User: The target is a bacterial ammonia monooxygenase, possibly just one domain of it: MSKLLRIENNDGDTVGYMYFCPGCKSHHAPYIRPYKSPNGASWDFNGNEVKPTFSPSILTRVERSDGKLMVCHSFVTDGNIQYLDDCTHKLAGQTVPIPESD

The starting nanobody, numbered sequentially rather than by an antibody scheme, is: DVQLVESGGGLVQPGGSLRLSCVASGFTLSSGAMGWVRQAPGKGLEWVSEISRDGNTAYADSVKGRFAISRDNAKNTLYLQMNRLKPEDTAVYYCARGESVRRSIDYAGQGTQVTVSS

Computed backbone of the complex, before any changes:
Amino acid sequence: MSKLLRIENNDGDTVGYMYFCPGCKSHHAPYIRPYKSPNGASWDFNGNEVKPTFSPSILTRVERSDGKLMVCHSFVTDGNIQYLDDCTHKLAGQTVPIPESD
Amino acid sequence: DVQLVESGGGLVQPGGSLRLSCVASGFTLSSGAMGWVRQAPGKGLEWVSEISRDGNTAYADSVKGRFAISRDNAKNTLYLQMNRLKPEDTAVYYCARGESVRRSIDYAGQGTQVTVSS
């Protein structure tokens, strides 16, 4: 059982992780230094796949069909997701553990 | 809300076929690149296929000629037709969006299990 799914490049390096977000009911995928997402974003990772910490915060924005913005903004610390108040989903302001996959 | 919901997985014998669906809610699927990634037991995520905003398709070598990605903009749905399935195709398959799903995922669904076993 694990909280994280590894994203690997062709050389077998872990370039990022994917985790399930209960607020979005979807997965987010922070890329870890020295690797970057296409927009240049990259995170520090504490090396602990059991109790992961990513720095800085993780922000996902999706433009909705109605023109409004879906926002999920959180700190992932010690295996927990601390949602910030600007999240547009019902877990805004709460802290929950990252679910483990079976 | 914005969601990606995969379906169509299941148990199938080697040589069989399945079609996976991914329904997007709350945003327009064709507004960016969409694709499929998978996680086999005990492995990291493997990129499988993607379709660009412009409709260009690409496939991992391990699935070329067997899998076909498509999208139906009227239904806001992404598909993966999987033919001639092998035991090594056993995985959880995720529908994903990003600028290029091969190199970056910014949002992925909950996944659907595909098991290829006799």
């Amino acid at each position: 059982m694990s909280k994280l799914l590894r994203i690997e490049n062709n050389d077998g390096d872990t370039v990022g992780y994917m985790y399930f977000c209960p607020g979005c009911k979807s997965h987010h995928a922070p890329y870890i230094r020295p690797y970057k997402s296409p927009n240049g974003a990259s995170w520090d990772f504490n090396g602990n796949e059991v109790k992961p910490t990513f720095s800085p915060s993780i922000l996902t924005r999706v433009e909705r069909s109605d023109g409004k913005l879906m926002v999920c903004h959180s700190f992932v610390t010690d295996g927990n997701i601390q949602y910030l108040d600007d999240c547009t989903h019902k877990l805004a302001g709460q802290t929950v553990p990252i679910p483990e996959s079976d | 809300d914005v969601q990606l919901v995969e379906s169509g997985g299941g148990l199938v014998q080697p040589g069989g076929s399945l079609r996976l669906s991914c329904v997007a809610s709350g945003f327009t699927l064709s507004s960016g690149a969409m694709g499929w990634v998978r996680q086999a037991p005990g492995k990291g995520l493997e990129w499988v296929s993607e379709i660009s905003r412009d409709g260009n398709t690409a496939y991992a070598d391990s699935v070329k000629g067997r899998f076909a990605i498509s999208r139906d903009n009227a239904k806001n749905t992404l598909y993966l037709q999987m033919n001639r399935l092998k035991p090594e195709d056993t995985a959880v398959y995720y529908c994903a969006r990003g600028e290029s799903v091969r190199r970056s995922i910014d949002y992925a669904g909950q996944g659907t299990q595909v098991t290829v076993s006799s």

Advisor: Every structure and change in binding here is a prediction, not a measurement.

User: What happens with D106E and Y107F together, at the end of the binder's CDR3 loop?

Advisor: This variant is predicted to bind more tightly and becomes the parent, the design that further swaps build on. Binder Tyr107 lies against target Cys24, Ser26, His28 and Met70 and hydrogen-bonds to Ser26. Phe107, lacking the hydroxyl, rests on the target's hydrophobic Val62 instead. Binder position 106 only grazes the target as either acid, and binder Gly26 loses one hydrogen bond to target Ser65. The nonpolar pairing may matter, but this variant cannot separate the two swaps.

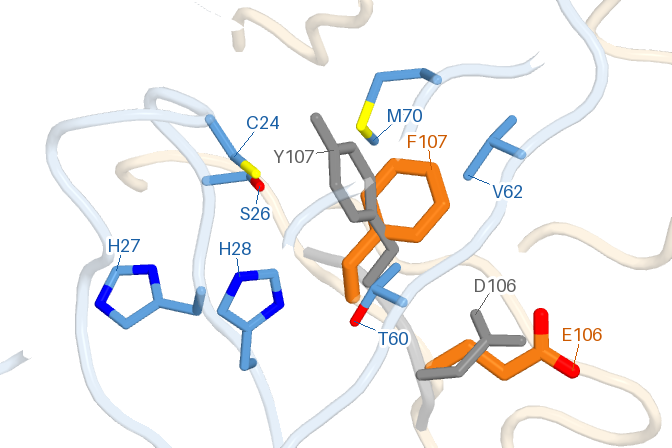
Y107F and D106E, with old side chains gray, new ones orange, and target residues including Ser26, His28 and Val62 blue. Each close-up shows one of several predicted models, with close polar atoms joined by dashes; the discussion ignores those that don't recur across predictions.

User: What about G26A, at the start of CDR1?

Advisor: It ranks far higher and is carried forward. Binder Gly26 and Ala26 make the same backbone-to-backbone hydrogen bond with target Ser65, so the contacts don't explain the gain. Alanine allows fewer backbone shapes than glycine and may steady the loop.

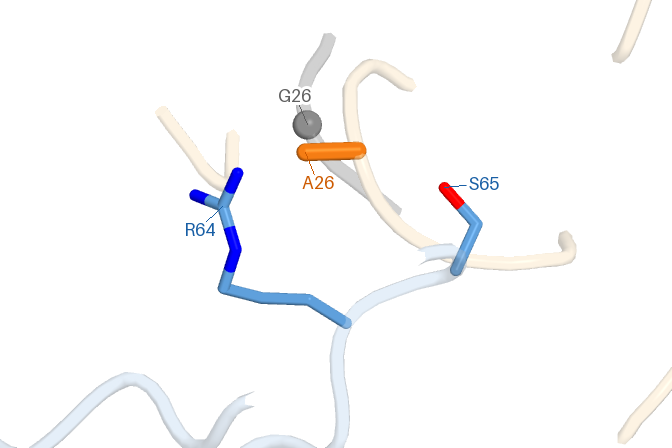
G26A beside target Arg64 and Ser65.

User: How does F107L fare?

Advisor: The swap is expected to hurt, so the parent keeps Phe107. Leucine settles against the target's polar Ser26 in place of Val62. It is still hydrophobic, but perhaps too short to reach the valine as the ring does.

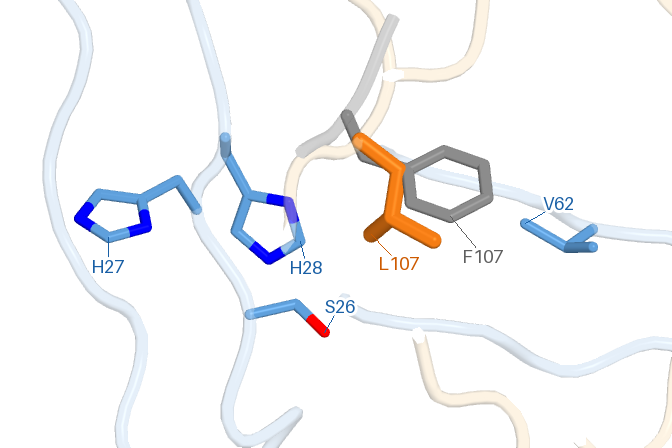
F107L with target Ser26, His27, His28 and Val62.

User: And I105K, in CDR3?

Advisor: By the model, this variant is far less likely to bind, and it is dropped. Binder Ile105 sits on target Ala29 while its backbone hydrogen-bonds to target Tyr31. Lysine bonds to Tyr31 too but gives up Ala29, and binder Phe107 shifts from target Val62 to Cys24. A charged side chain probably suits this nonpolar spot poorly.

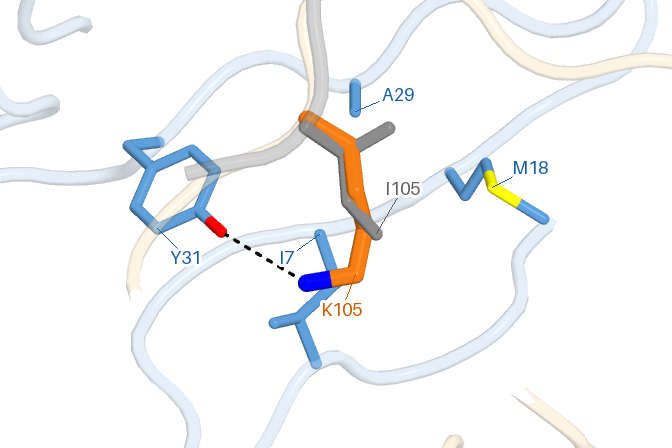
I105K with target Ile7, Met18, Ala29 and Tyr31.

User: What do E106D and F107Y do together?

Advisor: They are predicted to be very harmful, and the parent stands. Both restore starting residues. Binder Tyr107 leaves target Val62 for Cys24, Ser26, His28, Thr60 and Met70, again hydrogen-bonding to Ser26, while binder position 106 stays marginal. Touching more of the target does not guarantee tighter predicted binding.

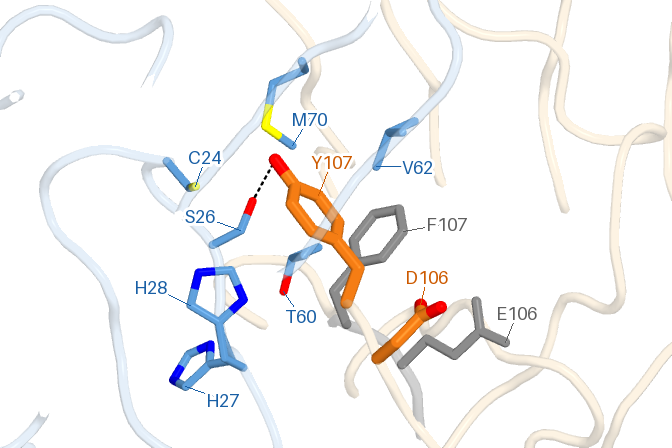
F107Y and E106D among target residues including Ser26, His28, Thr60 and Val62.

User: What about R103G, in the middle of CDR3?

Advisor: It ranks far lower, so Arg103 stays. The binder's arginine only brushes target Tyr31, and glycine actually makes a backbone hydrogen bond to that residue, so the contacts leave the loss unexplained. One possibility is that glycine here makes the loop too flexible.

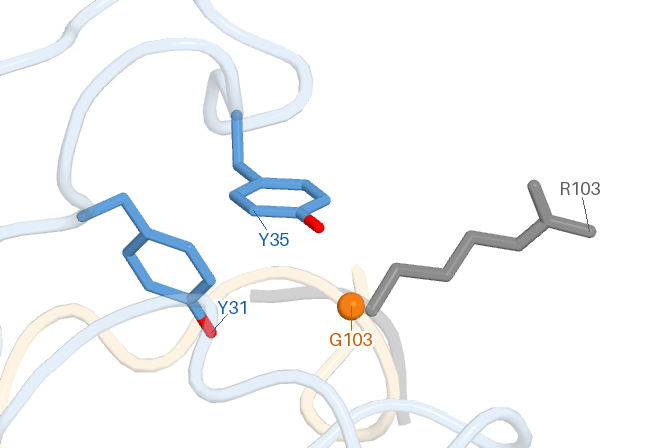
R103G near target Tyr31 and Tyr35.

User: How about T28Y in CDR1 with S104Y in CDR3?

Advisor: The pair is predicted to be harmless but no real help, and neither is kept. Binder Tyr28 leans on target Ser65, which threonine hardly reaches. Binder Tyr104 keeps serine's contacts with target Tyr31 and Pro38 and adds Ser37. Extra bulk against these target loops seems to offer little, though opposing effects could cancel.

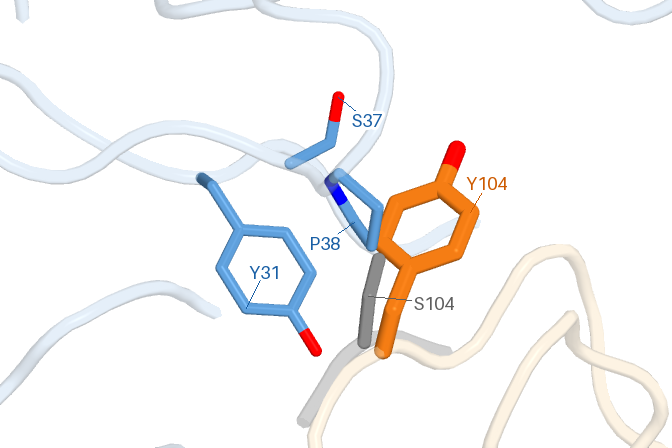
S104Y with target Tyr31, Ser37 and Pro38.

User: And S104G?

Advisor: This swap is expected to help, and it joins the parent. Binder Ser104 rests against target Tyr31 and Pro38, whereas glycine only skims them, so added contact is not the reason. Glycine may allow a turn that is strained with other residues.

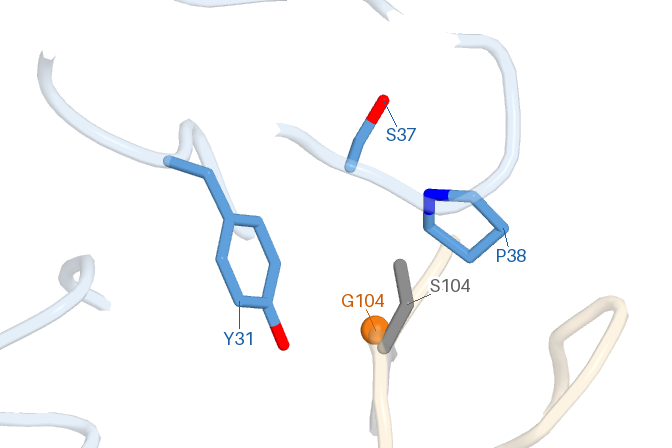
S104G with target Tyr31, Ser37 and Pro38.

User: What does I105L do?

Advisor: The variant is predicted to bind more weakly and is set aside. In this parent, binder Ile105 contacts both Met18 and Ala29 of the target. Leucine holds on to Ala29 and the backbone bond to target Tyr31 but loses Met18. Since the two side chains are equal in size, shape appears to matter along with hydrophobicity.

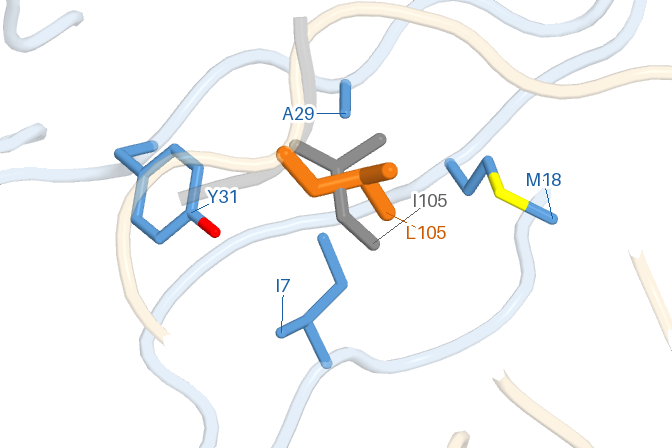
I105L with target Ile7, Met18, Ala29 and Tyr31.

User: How does A26G fare in this parent?

Advisor: It ranks lower, and alanine remains. Both binder residues make the same backbone hydrogen bonds to target Ser65. The result agrees with the earlier G26A swap and again suggests an effect on loop flexibility that the contacts don't reveal.

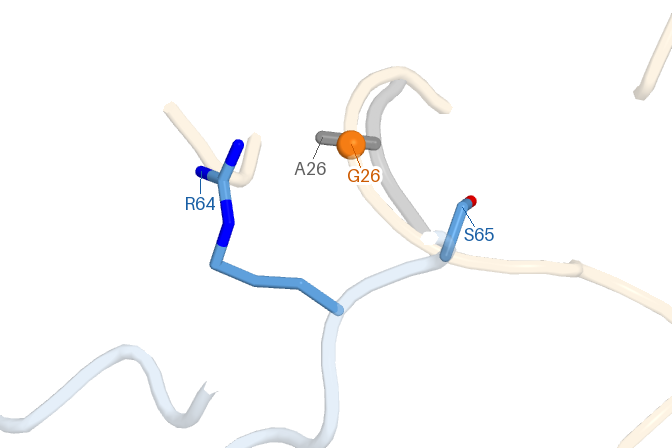
A26G beside target Arg64 and Ser65.

User: What about F107Y alone?

Advisor: The model makes this variant less likely to bind, so Phe107 is retained. Tyrosine gives up target Val62 and scarcely meets target Ser26 and His27. With binder Glu106 unchanged, this isolates a preference for phenylalanine, plausibly because a hydroxyl is unwelcome beside valine. Whether Glu106 contributes anything itself is unresolved.

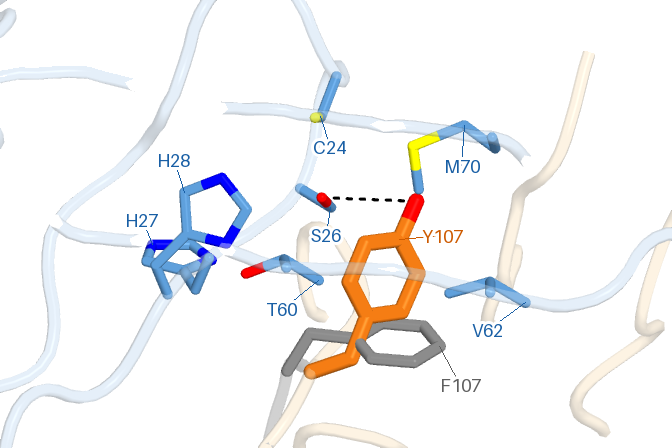
F107Y among target residues including Ser26, His27 and Val62.

User: And A26W?

Advisor: It ranks about level with the parent, which is unchanged. Binder Trp26 preserves the backbone bonds to target Ser65 and lies against target Arg64 and Asp66. Binder Val2 also gains contact with Arg64, but binder Phe27 comes away from target Val62. There seems to be room for a large ring, with gains and losses perhaps balancing.

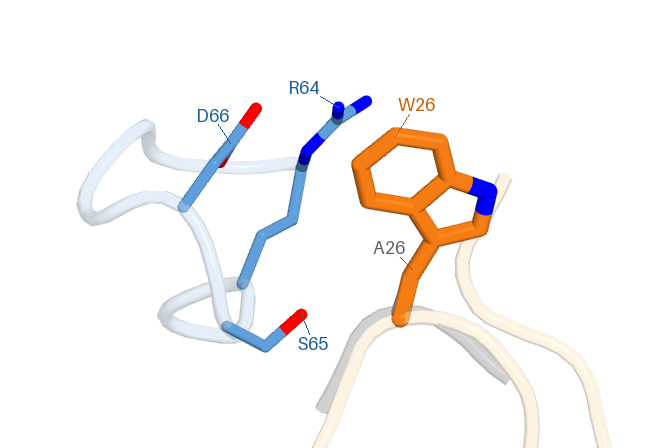
A26W with target Arg64, Ser65 and Asp66.

User: What happens with E99M, early in CDR3?

Advisor: Predicted binding is about the same, and the swap is not adopted. Binder Glu99 makes only glancing contact with target Pro38 and Asn39, while methionine fits against Pro38. Trading the charge for a nonpolar contact changes little, which suggests a peripheral position.

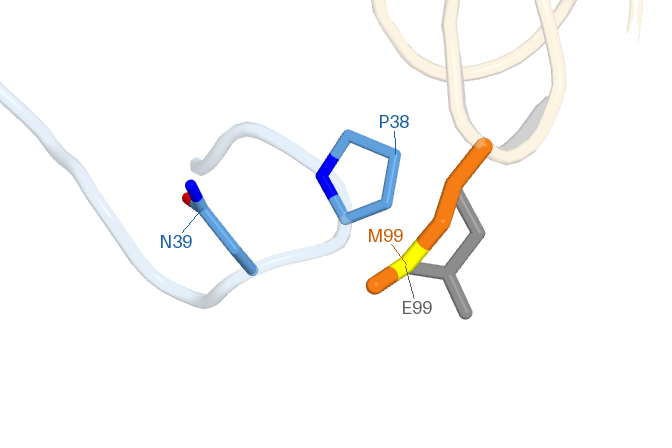
E99M near target Pro38 and Asn39.

User: How about R103Y?

Advisor: The swap is predicted to be helpful, and this variant becomes the parent. Binder Arg103 lightly touches target Tyr31 and Lys36, and tyrosine extends that light touch to Ser37 and Pro38. Such faint contacts don't settle the cause. The ring may suit the proline-containing loop, or removing a positive charge near Lys36 may help, although the glycine variant shows that losing the charge is not enough.

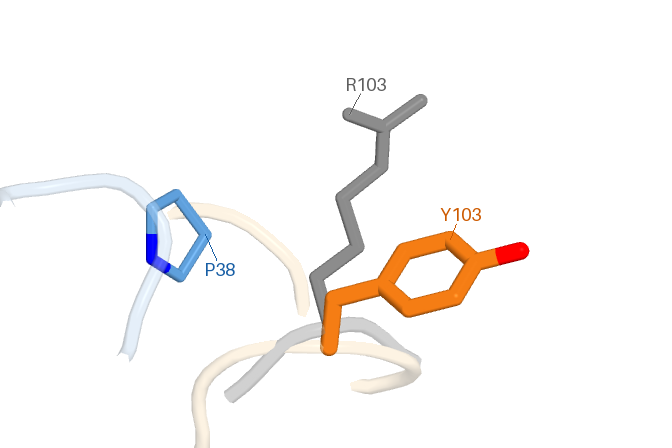
R103Y beside target Pro38.

User: What does A26H do?

Advisor: It is expected neither to help nor to hurt, so the parent keeps alanine. Binder His26 retains the backbone-to-backbone bond with target Ser65 but loses the other hydrogen bond to it. Meanwhile, binder Asp1 forms a salt bridge with target Arg64, which may compensate.

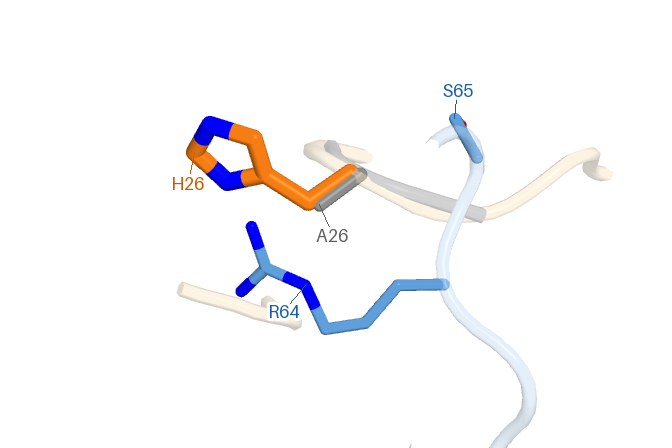
A26H beside target Arg64 and Ser65.

User: And A26V?

Advisor: Weaker binding is predicted, and the variant is discarded. Binder Val26 keeps the bonds to target Ser65 and adds contact with target Arg64 and Met70. However, binder Val2 leaves target Val62 and Met70 for Lys25. Size alone is an unlikely cause, since tryptophan and histidine are tolerated. Valine branches right next to the backbone and may crowd Val2 off its hydrophobic patch.

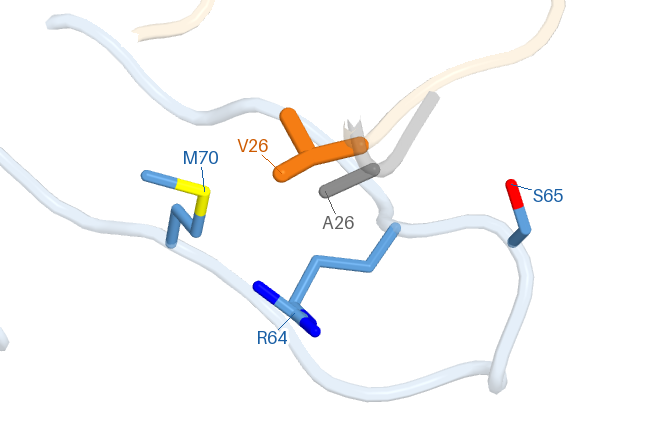
A26V with target Arg64, Ser65 and Met70.

User: What about F27H, in CDR1?

Advisor: This swap is expected to hurt badly, so Phe27 stays. Either ring contacts target Val62, but with histidine, binder Ala26 loses a hydrogen bond to target Ser65, and binder Leu45 loses its packing against target Arg6 and Ile7. Binder Asp1 gains contact with target Met70. The more polar ring is probably a poorer partner for valine, and the distant losses suggest that the whole binder shifts.

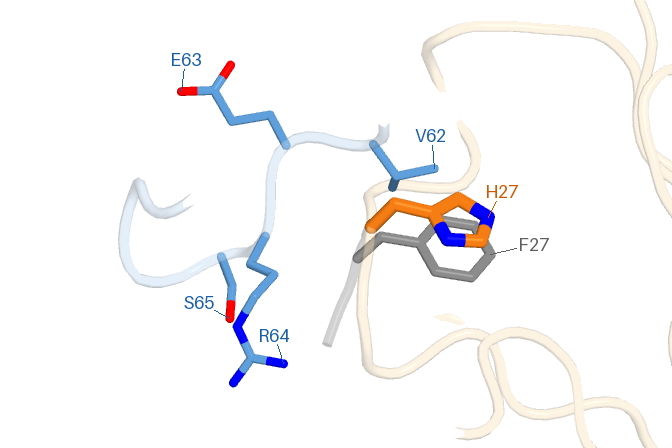
F27H with target Val62, Glu63, Arg64 and Ser65.

User: Which variant ranks highest overall?

Advisor: The one carrying G26A, R103Y, S104G, D106E and Y107F. It ranks far above the start, and its interface is predicted with confidence. Its sequence is: DVQLVESGGGLVQPGGSLRLSCVASAFTLSSGAMGWVRQAPGKGLEWVSEISRDGNTAYADSVKGRFAISRDNAKNTLYLQMNRLKPEDTAVYYCARGESVRYGIEFAGQGTQVTVSS

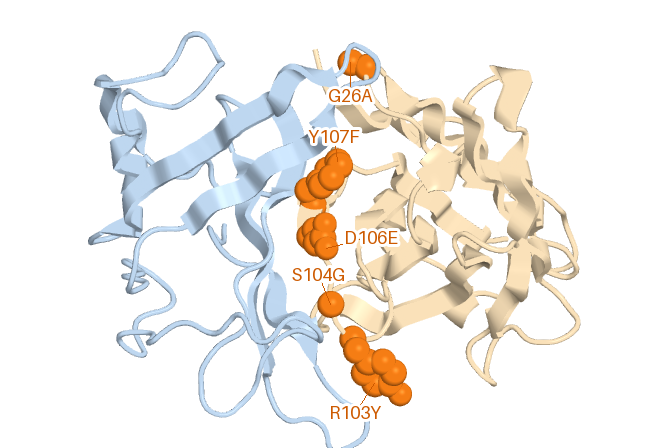
The whole final complex, with the target pale blue, the binder pale orange and side chains that differ from the start as orange spheres.

User: What does this target want from a binder?

Advisor: The predictions favor hydrophobic cover for two patches. At target Val62 and Met70, binder Val2 touches both, while Phe27 and Phe107 converge on the valine. Around target Leu5, Met18 and Ala29, the binder supplies Ile105 and framework residues Leu45 and Tyr94. Backbone hydrogen bonds tie binder Ala26 to target Ser65, Leu45 to target Arg6, Ile105 to target Tyr31, and Ala108 and Gly109 to target His27. The framework contacts are never varied, so their side-chain preferences are unknown.

Among the binder residues compared, the model prefers phenylalanine at 27 and 107, isoleucine at 105, tyrosine at 103 and glycine at 104. Alanine is enough at 26, where tryptophan and histidine are also tolerated. It disfavors glycine or valine at 26, histidine at 27, glycine at 103, lysine or leucine at 105, and tyrosine or leucine at 107. Closer packing on the target's loops brings little predicted benefit, while well-shaped nonpolar side chains on the two patches appear to matter much more.